Antibody Fv mutations against an XRE-family helix-turn-helix domain

The binder covered a surface made of helix faces and short loops, where small residues with exposed backbone lay beside charged and polar side chains. This surface belonged to the XRE-family helix-turn-helix domain of a DNA-binding transcriptional regulator from Pseudoxanthomonas. All structures were predicted, and every outcome was computed from them rather than measured.

Target: MVKVSDTLGKRLLQARSASGMTQGELAEAVGITQPSYSALERDISKSTSKIGSLARLLGVDAYWLETGEGAMRRSGLSEALTDYALPPETRRILHSLGKMTERKRKALLELISYSE

Starting Fv: VH: EVQLQESGPSLVKPSQTLSLTCSVTGDSITYYANSWIRKFPGNKLEYMGYINLNGITYYHPSLKSRISITRDTSKNQYYLQLNSVTTEDTATYYCASNGSGVWGAGTTVTVSS VL: DIVLTQSPATLSVTPGDSVSLSCRASQSVDFELHWYQQKSHESPRLLIKYANILESGIPSRFSGSGSGTDFTLSINSVETEDFGMYFCQQSQERPHTFGGGTKLEIK

In silico complex, binder last:
């Protein structure tokens, strides 16, 4: 199975398609024009100051949206931890766990031993 | 991978309420906008409406007075309710997850006396 | 509502022919135009999304082009499995709408 898109524009298109929002709605909500938003999805514009707002509106992880790293969507546990100010290294660890296969992730968690 | 399956009655009498369930496996229904689409005899498709990932609904204006789309995130299911059906509501009903390209197999509903 | 007009209504061809199916929108839908194939007794299958992006697992003989109001689905060298109905669908504005379809049939 191929990993999710390799550009910001492709990740935006994937997230918006899933969300059911139109380009116009999303653009209005973050305070840019629809043509400006469309340029992001088509990789004409390569960056935006609106990553946090777009990620929130689209229901995706802001780090994944900006970088392509980690999981597209947070789990319930990851979402709870993100609501608190976590150290950057801890946040990177959680994103790394989201990139692992389920088998590898479970093996790592058992090694750490949550019950101790 | 996302999989969808429609379930519900195949025969409904005029003036009754049509109730259908879409059961979703593979991903949480909160990850996608979830749609109901129907195909009439004669191969015409109508996008009936959808519920987006935060629970807001959008309905076709011609159906707005009689349609309701709801979900139960704990069961990973979403639902269609269409009130006061007539024979013109005879169609194959599909559920679909937006952006994934995945549709259910469809369920044919006949509205007849 | 945005009306999508598909032409021709029916297209009769021999396997090996190359064909183009047209979808015209009553107002601009930008690139928010998608193509589906539906065979008898099956659910629709997404072929092309956003005017020109081939869906994963769809044969490369399918391609899409156009933007705004005029769109084309092309099939290079039709195979026997390609016969069926083809629909365009727009997602630029609510309600989302479908075209009336083109039936691709064997000559």
């Amino acid at each position: 199975m191929v990993k999710v898109s390799d550009t910001l524009g492709k990740r935006l298109l994937q997230a918006r398609s899933a969300s059911g929002m139109t380009q116009g709605e999303l653009a209005e909500a973050v305070g840019i024009t629809q043509p400006s938003y469309s340029a992001l999805e088509r990789d004409i514009s390569k960056s935006t100051s609106k990553i946090g707002s777009l990620a929130r509106l689209l229901g995706v992880d802001a780090y994944w949206l900006e970088t392509g790293e980690g999981a597209m969507r947070r789990s319930g546990l990851s979402e709870a931890l993100t609501d608190y100010a976590l150290p950057p290294e801890t946040r990177r660890i959680l994103h790394s766990l989201g990139k692992m296969t389920e088998r590898k992730r479970k093996a790592l968690l058992e090694l750490i031993s949550y019950s101790e | 991978e996302v999989q969808l399956q429609e379930s519900g009655p195949s025969l409904v009498k005029p003036s009754q309420t049509l109730s259908l369930t879409c059961s979703v496996t593979g991903d949480s229904i909160t990850y996608y906008a979830n749609s109901w689409i129907r195909k009439f005899p004669g191969n015409k498709l109508e996008y009936m409406g959808y519920i987006n990932l935060n629970g807001i609904t959008y309905y076709h204006p011609s159906l707005k007075s009689r349609i309701s789309i709801t979900r139960d995130t704990s069961k990973n299911q979403y639902y269609l309710q269409l009130n006061s059906v007539t024979t013109e509501d005879t169609a194959t009903y599909y559920c679909a997850s937006n952006g994934s390209g995945v549709w259910g197999a469809g369920t044919t509903v006949t509205v007849s006396s | 509502d945005i009306v999508l007009t598909q032409s021709p209504a029916t297209l009769s061809v021999t396997p090996g022919d190359s064909v183009s199916l047209s979808c015209r929108a009553s107002q601009s839908v930008d690139f928010e135009l998608h193509w589906y194939q539906q065979k008898s007794h099956e659910s629709p299958r997404l072929l092309i999304k956003y005017a020109n992006i081939l869906e994963s697992g769809i044969p490369s003989r399918f391609s899409g082009s156009g933007s705004g109001t005029d769109f084309t689905l092309s099939i290079n060298s039709v195979e026997t499995e390609d016969f069926g109905m083809y629909f365009c669908q727009q997602s630029q504005e609510r309600p989302h709408t479908f075209g009336g379809g083109t039936k691709l049939e064997i000559k």

Numbering is sequential along each chain. Binder residues are marked VH or VL, and unmarked residues belong to the target. Each trial was made on the reference, the best design up to that point, beginning with the starting Fv.

Trial 1 changed VH Tyr31 to Phe, VH Tyr50 to Asp and VL Arg94 to Val. The modelled interface deteriorated, and the reference stayed. In CDR-H1, VH Phe31 kept the tyrosine's contacts with Arg73. However, VH Tyr50 in CDR-H2 and VL Arg94 in CDR-L3 had both hydrogen bonded to the Gly20 backbone, and neither replacement did. The salt bridge from VL Arg94 to Glu25 also went, and the pose shifted. These polar losses were the likely cost.

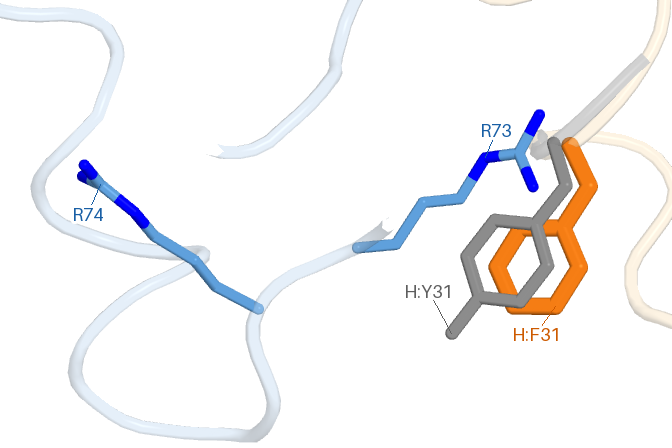
VH Tyr31 to Phe beside Arg73 and Arg74, with the old side chain gray, the new one orange and target residues blue. Each close-up shows one of several predicted models, with close polar atoms joined by dashes; the description keeps to bonds found in a majority of the models.

Trial 2 changed VH Tyr31 to His, VH Ala33 to Leu and VL Arg94 to Lys. The modelled interface improved, and all three were carried into the new reference. In a shifted pose, VH Leu33 traded alanine's backbone hydrogen bond with Ala18 for packing against Ala18 and Gly20, small residues that leave room for a larger neighbour. VL Lys94 kept the Gly20 hydrogen bond and Glu25 salt bridge while adding packing on Thr22 and Glu25. VH His31 left Arg73, and VH Asn52 gained a hydrogen bond to the Ser19 backbone. Closer packing plausibly helped, though no mutation was isolated.

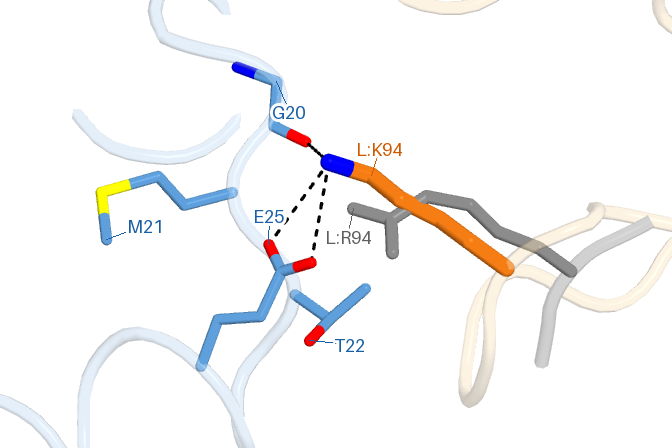
VL Arg94 to Lys among Gly20, Met21, Thr22 and Glu25.

In trial 3, VH Tyr50 became Phe, VH Leu53 became Asn and VL Lys94 returned to Arg. The modelled interface deteriorated, so none was kept. VH Phe50 still lay against Gly20 but lacked the hydroxyl to bond with it. VL Arg94 preserved lysine's polar contacts without its packing. VH Asn53 gained a backbone hydrogen bond with Ala18 but lost leucine's contact with Arg73. Any of these losses could have contributed.

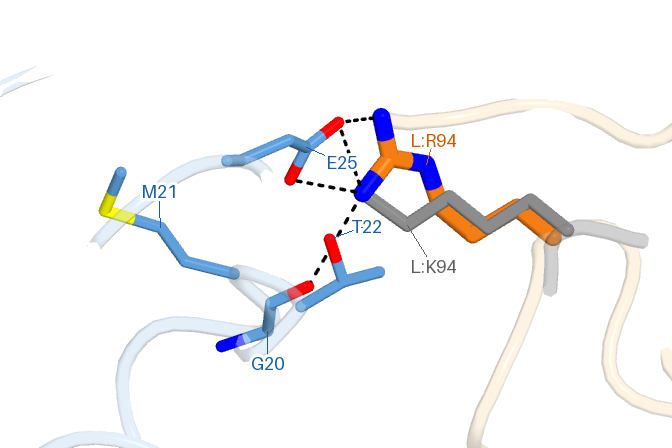
VL Lys94 to Arg near Gly20, Thr22 and Glu25, with the old binder laid onto the new pose.

Trial 4 combined VH Tyr32 to Trp, VL Glu32 to Asn and VL Ser91 to Ala. The modelled interface held about level, and the reference stood. VH position 32 and VL position 91 only grazed the target before and after. In CDR-L1, VL Asn32 kept a hydrogen bond to Gln23 but gave up glutamate's salt bridge with Arg16. Relief from the like charge of Glu41, and a new hydrogen bond from VL Gln92 to Gln34, may have offset that loss.

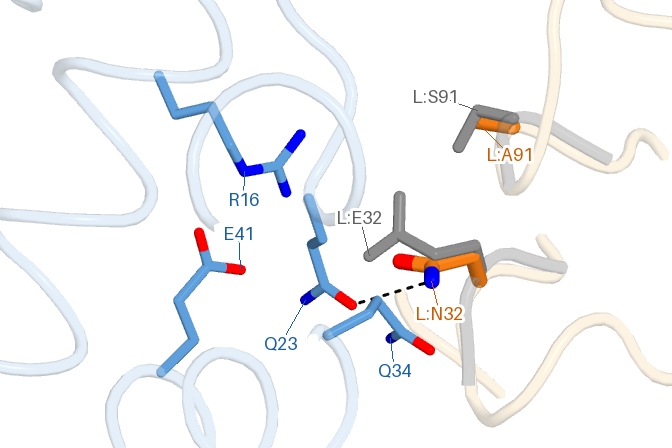
VL Glu32 to Asn and VL Ser91 to Ala, with Arg16, Gln23, Gln34 and Glu41.

Trial 5 changed only VL Asp30 to Glu. The modelled interface was essentially unchanged, and the mutation was set aside. The longer side chain lost aspartate's hydrogen bonds to Gln34 and Ser38, while VH Leu53 and VH Asn98 gained backbone contacts around Ser17 and Ala18, perhaps in compensation.

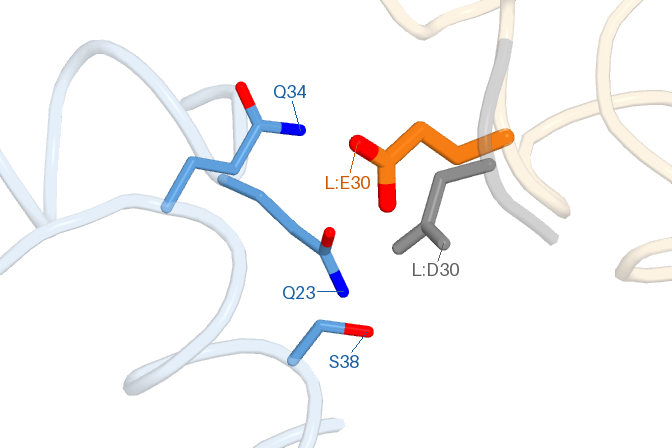
VL Asp30 to Glu beside Gln23, Gln34 and Ser38.

Trial 6 introduced VH Tyr32 to Asp, VH Leu33 to Phe and VL Phe31 to Trp. The modelled interface deteriorated sharply, leaving the reference in place. VH Phe33 spread across Ser17 through Gly20, VL Trp31 reached Glu41 as well as Arg42, and VH Asp32 remained marginal. Packing was lost at VH Asn52, VH Leu53 and VL Glu32, so the bulkier rings may have displaced their neighbours, but the contacts did not explain so large a decline.

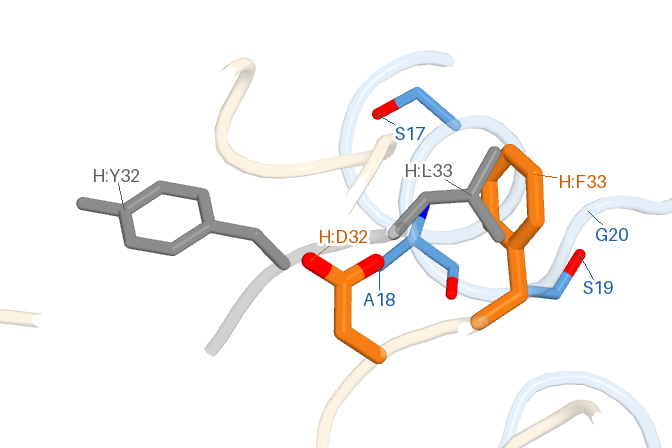
VH Leu33 to Phe and VH Tyr32 to Asp along Ser17, Ala18, Ser19 and Gly20.

Trial 7 tested VH Asn54 to Leu alone. The modelled interface hardly moved, and the reference was retained. This CDR-H2 asparagine had no steady contact, and leucine only brushed Gly59, apparently too lightly to matter.

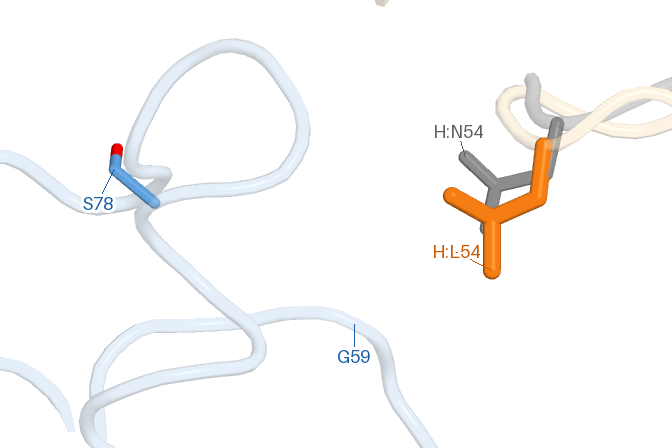
VH Asn54 to Leu near Gly59 and Ser78.

In trial 8, VH Tyr50 became Leu, VL Tyr50 became Met and VL Ser91 became Gln. A large deterioration of the modelled interface followed, and all were dropped. VL Met50 in CDR-L2 still packed against Leu13, and VL Gln91 stayed peripheral. VH Leu50, however, lost both the hydrogen bond and the packing at Gly20, and VL Lys94 lost its packing too. As in trial 1, a weakened hold on this loop seemed the likeliest cause.

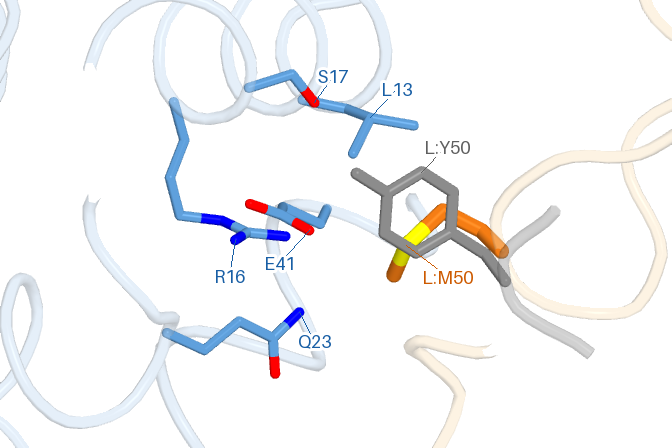
VL Tyr50 to Met, with Leu13, Arg16 and Ser17.

Trial 9 changed VH Asn52 to Glu, VL Asp30 to Gln and VL Phe31 to Asp. The modelled interface deteriorated severely, and the reference stayed. The variant could not be placed reliably, so its contacts were unknown. The original residues had engaged Ser19, Gln34, Ser38 and Arg42. A charged glutamate cannot donate a hydrogen bond to a backbone carbonyl as asparagine can, which offered one possible explanation.

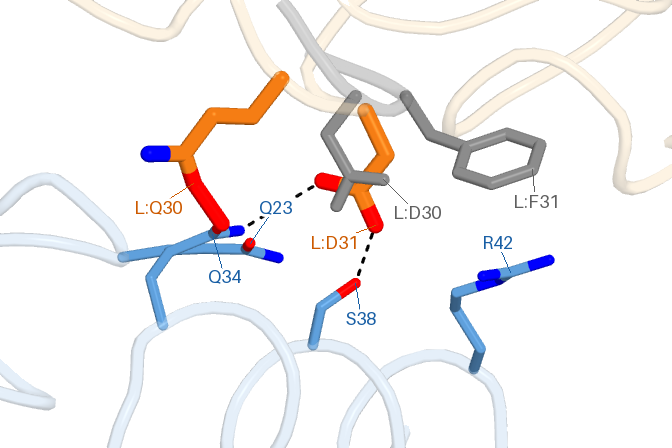
VL Phe31 to Asp and VL Asp30 to Gln, with Gln23, Gln34, Ser38 and Arg42.

Trial 10 combined VH Tyr50 to Ile, VH Asn52 to Asp and VL Glu32 to Asp. Again the modelled interface deteriorated greatly, and nothing was kept. VL Asp32 held the Arg16 salt bridge but lost Gln23. Both VH replacements lost steady contact, removing the hydrogen bonds to the Ser19 and Gly20 backbone. Neither side chain could act as a donor, which probably mattered.

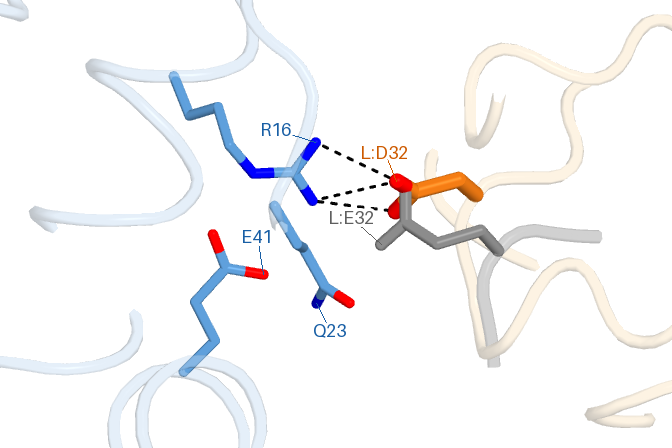
VL Glu32 to Asp among Arg16, Gln23 and Glu41.

Trial 11 changed VH Leu53 to Gln, VL Asp30 to Glu and VL His96 to Phe. The modelled interface improved, making this variant the reference. VH Gln53 gave up leucine's contact with Arg73, but packed on Ala18 and Ser19 and hydrogen bonded to the backbone of Ala18, Ser19 and Leu58. Its long, amide-tipped side chain appeared to suit the exposed backbone. VL Phe96 settled against Thr22, which histidine had only skimmed, and VL Glu30 bonded to Gln34 but not Ser38. Since VL Glu30 alone had been neutral, the other two mutations were the likelier contributors.

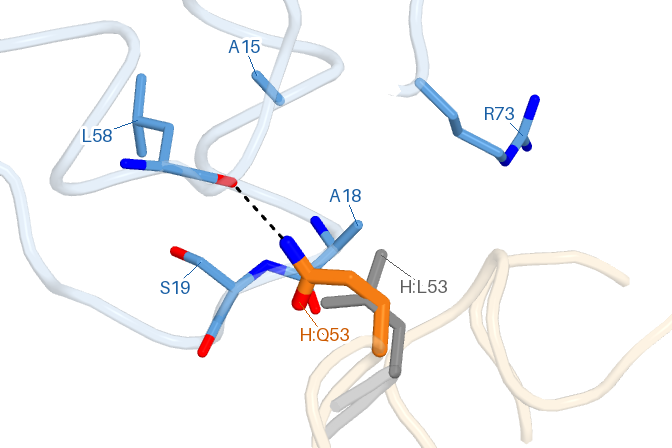
VH Leu53 to Gln, with Ala18, Ser19, Leu58 and Arg73.

In trial 12, VH Leu33 became Trp, VH Tyr50 became His and VL Lys94 became Thr. The modelled interface deteriorated drastically, and the reference stood. No dependable pose emerged. All three original residues had contacted Gly20, so crowding by tryptophan and the shorter reach of the other replacements were plausible causes.

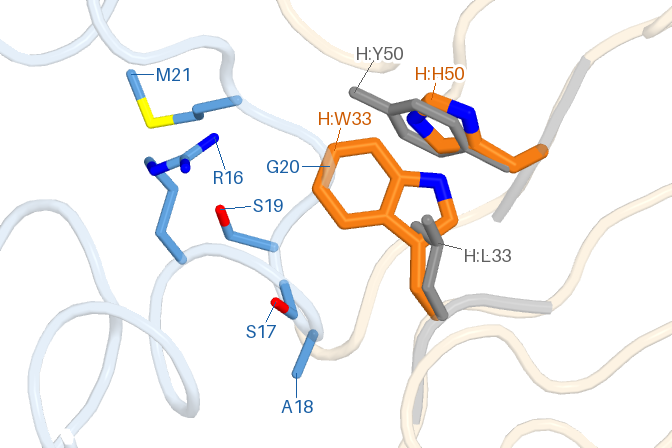
VH Leu33 to Trp and VH Tyr50 to His near Ala18, Ser19 and Gly20, with the variant laid onto the earlier pose.

Trial 13 brought VH Leu33 to Met, VH Asn98 to Gln and VL Ser91 to Asn. The modelled interface deteriorated, so they were discarded. VH Met33 retained leucine's packing and added a backbone hydrogen bond with Ala18, while VL Asn91 remained marginal. In CDR-H3, VH Gln98 lost asparagine's hydrogen bond to the Ser17 backbone. Hydrogen bonds from VL Tyr50 to Ser17 and VH His31 to Arg73 also vanished, and together these losses may have explained the result.

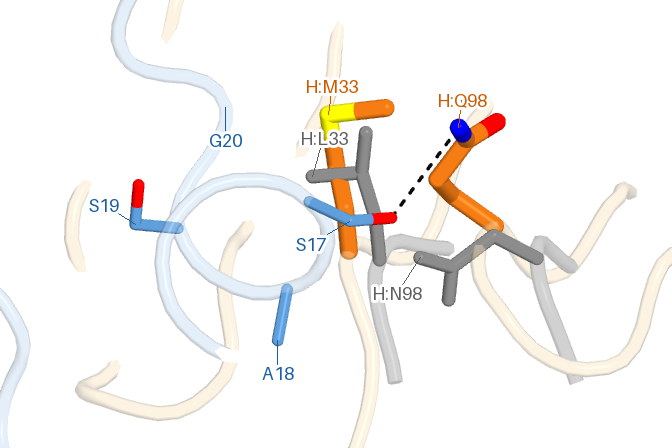
VH Leu33 to Met and VH Asn98 to Gln along Ser17, Ala18, Ser19 and Gly20.

Trial 14 returned VL Glu30 to Asp. The modelled interface stayed much the same, and the reference kept glutamate. The hydrogen bond simply moved from Gln34 to Ser38, suggesting that either acid could find a partner here.

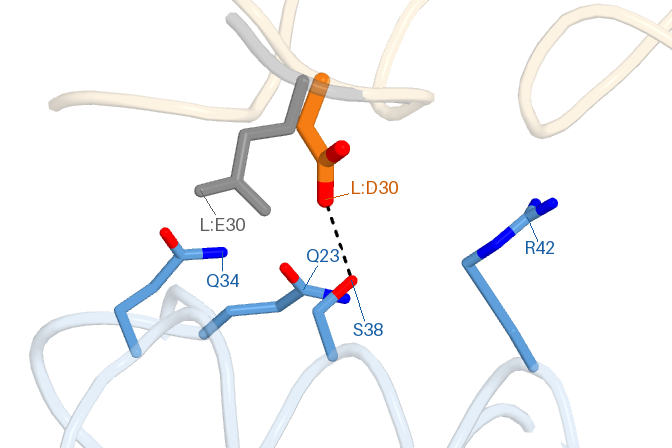
VL Glu30 to Asp near Gln34, Ser38 and Arg42.

Trial 15 changed VH Leu33 to Phe, VH Asn54 to Val and VL Phe31 to Lys. The modelled interface deteriorated, and none went forward. VH Phe33 again covered Ser17 through Gly20, while VH Gln53 and VH Asn98 lost contacts on that stretch, consistent with crowding. VH Val54 made only glancing contact. VL Lys31 lost the ring's packing on Arg42, whose positive charge may have repelled it.

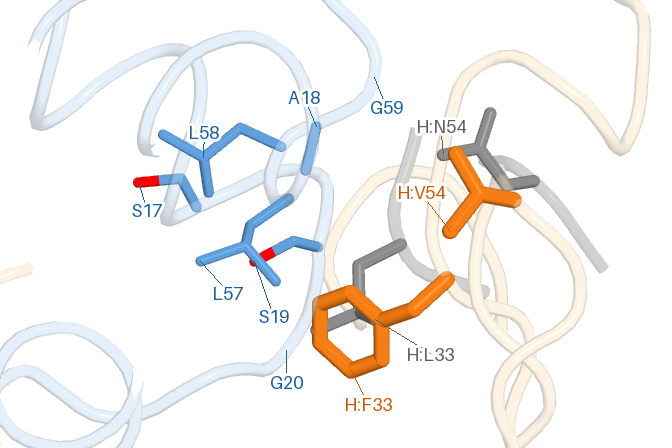
VH Leu33 to Phe and VH Asn54 to Val, with Ser17 through Gly20 and Leu57 through Gly59.

Trial 16 combined VH Leu33 to Tyr, VH Gln53 to Thr and VL Glu32 to Tyr. The modelled interface deteriorated steeply, and the reference stayed. With no trustworthy pose, the causes remained uncertain. The mutations put another ring at VH position 33, shortened the side chain that had reached Leu58, and removed the acid paired with Arg16.

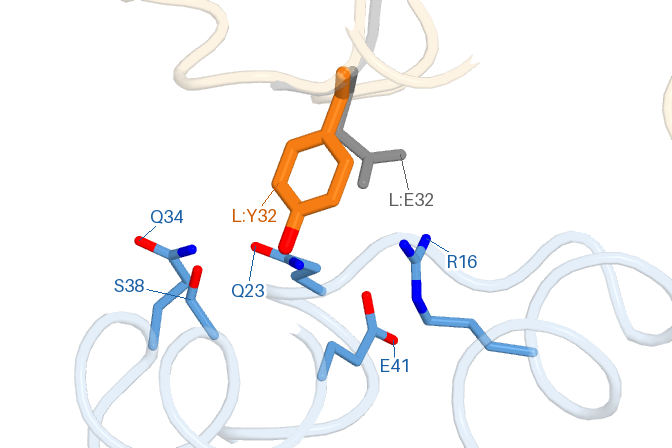
VL Glu32 to Tyr near Arg16, Gln23 and Glu41, with the variant laid onto the earlier pose.

Trial 17 tested VH Asn54 to Leu on the current reference. The modelled interface improved, and leucine was carried forward. Asparagine had only grazed Leu58 and Gly59, whereas leucine packed against Gly59, where the lack of a side chain allows close approach. The same mutation had been neutral in trial 7, so VH Gln53, acquired since, may have drawn the loop within reach.

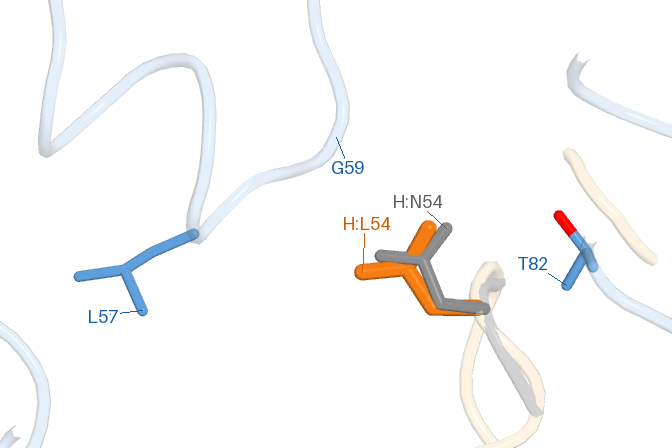
VH Asn54 to Leu near Leu57, Gly59 and Thr82, with the old binder laid onto the new pose.

In trial 18, VH Asn52 became Asp, VH Ile56 became Lys and VL Phe96 became Gly. The modelled interface deteriorated heavily, and the reference was unchanged. The variant had no reliable placement. VH Ile56 had lacked steady contact and VL Phe96 had by now only brushed Gly20 and Thr22, so suspicion fell on losing the VH Asn52 hydrogen bond to Ser19, although glycine could also have loosened CDR-L3.

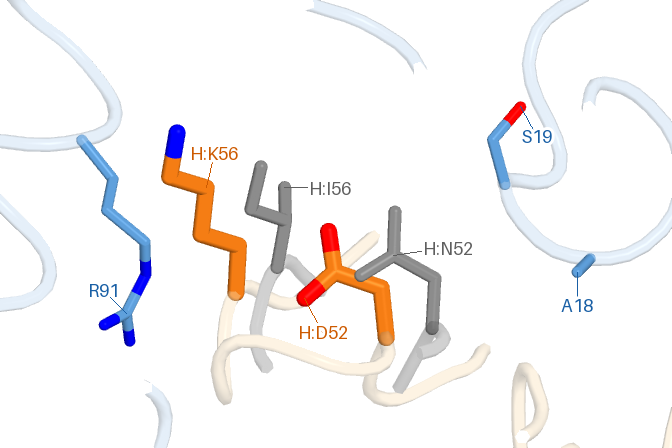
VH Asn52 to Asp and VH Ile56 to Lys near Ala18, Ser19 and Arg91, with the variant laid onto the earlier pose.

The best design was that of trial 17, whose modelled interface was confidently predicted and greatly improved over the start. It carried VH His31, Leu33, Gln53 and Leu54, with VL Glu30, Lys94 and Phe96.

Final Fv: VH: EVQLQESGPSLVKPSQTLSLTCSVTGDSITHYLNSWIRKFPGNKLEYMGYINQLGITYYHPSLKSRISITRDTSKNQYYLQLNSVTTEDTATYYCASNGSGVWGAGTTVTVSS VL: DIVLTQSPATLSVTPGDSVSLSCRASQSVEFELHWYQQKSHESPRLLIKYANILESGIPSRFSGSGSGTDFTLSINSVETEDFGMYFCQQSQEKPFTFGGGTKLEIK

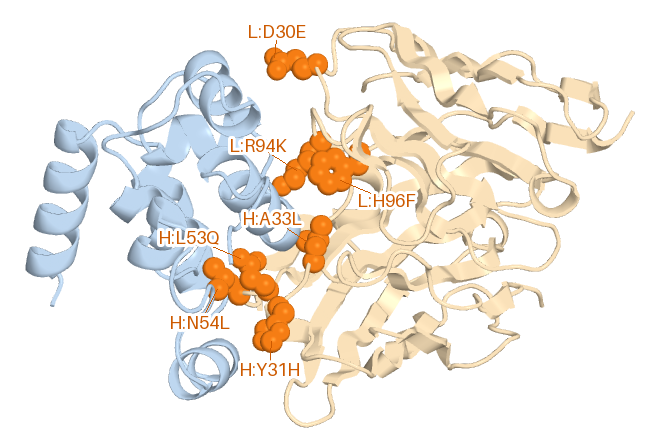
The final complex, with the target pale blue, the binder pale orange and side chains that differ from the start as orange spheres.

The predictions favored a binder that gripped the exposed backbone around Ser19 and Gly20 with hydrogen bond donors: VH Tyr50, VH Asn52, VH Gln53 and VL Lys94, which also paired with Glu25. They favored leucine at VH position 33 against Ala18 and Gly20, and at VH position 54 against Gly59 once the surrounding loop was close enough. Around this core, VH His31 met Arg73, VL Phe31 lay on Arg42, and VL Tyr50 covered Leu13 and Ser17. VL position 30 accepted either acid, and the salt bridge from VL Glu32 to Arg16 appeared replaceable. The changes to avoid, all seen only in combination with others, were replacing VH Tyr50, placing an acid at VH position 52, an aromatic ring at VH position 33 or a charge at VL position 31, and removing the positive charge at VL position 94.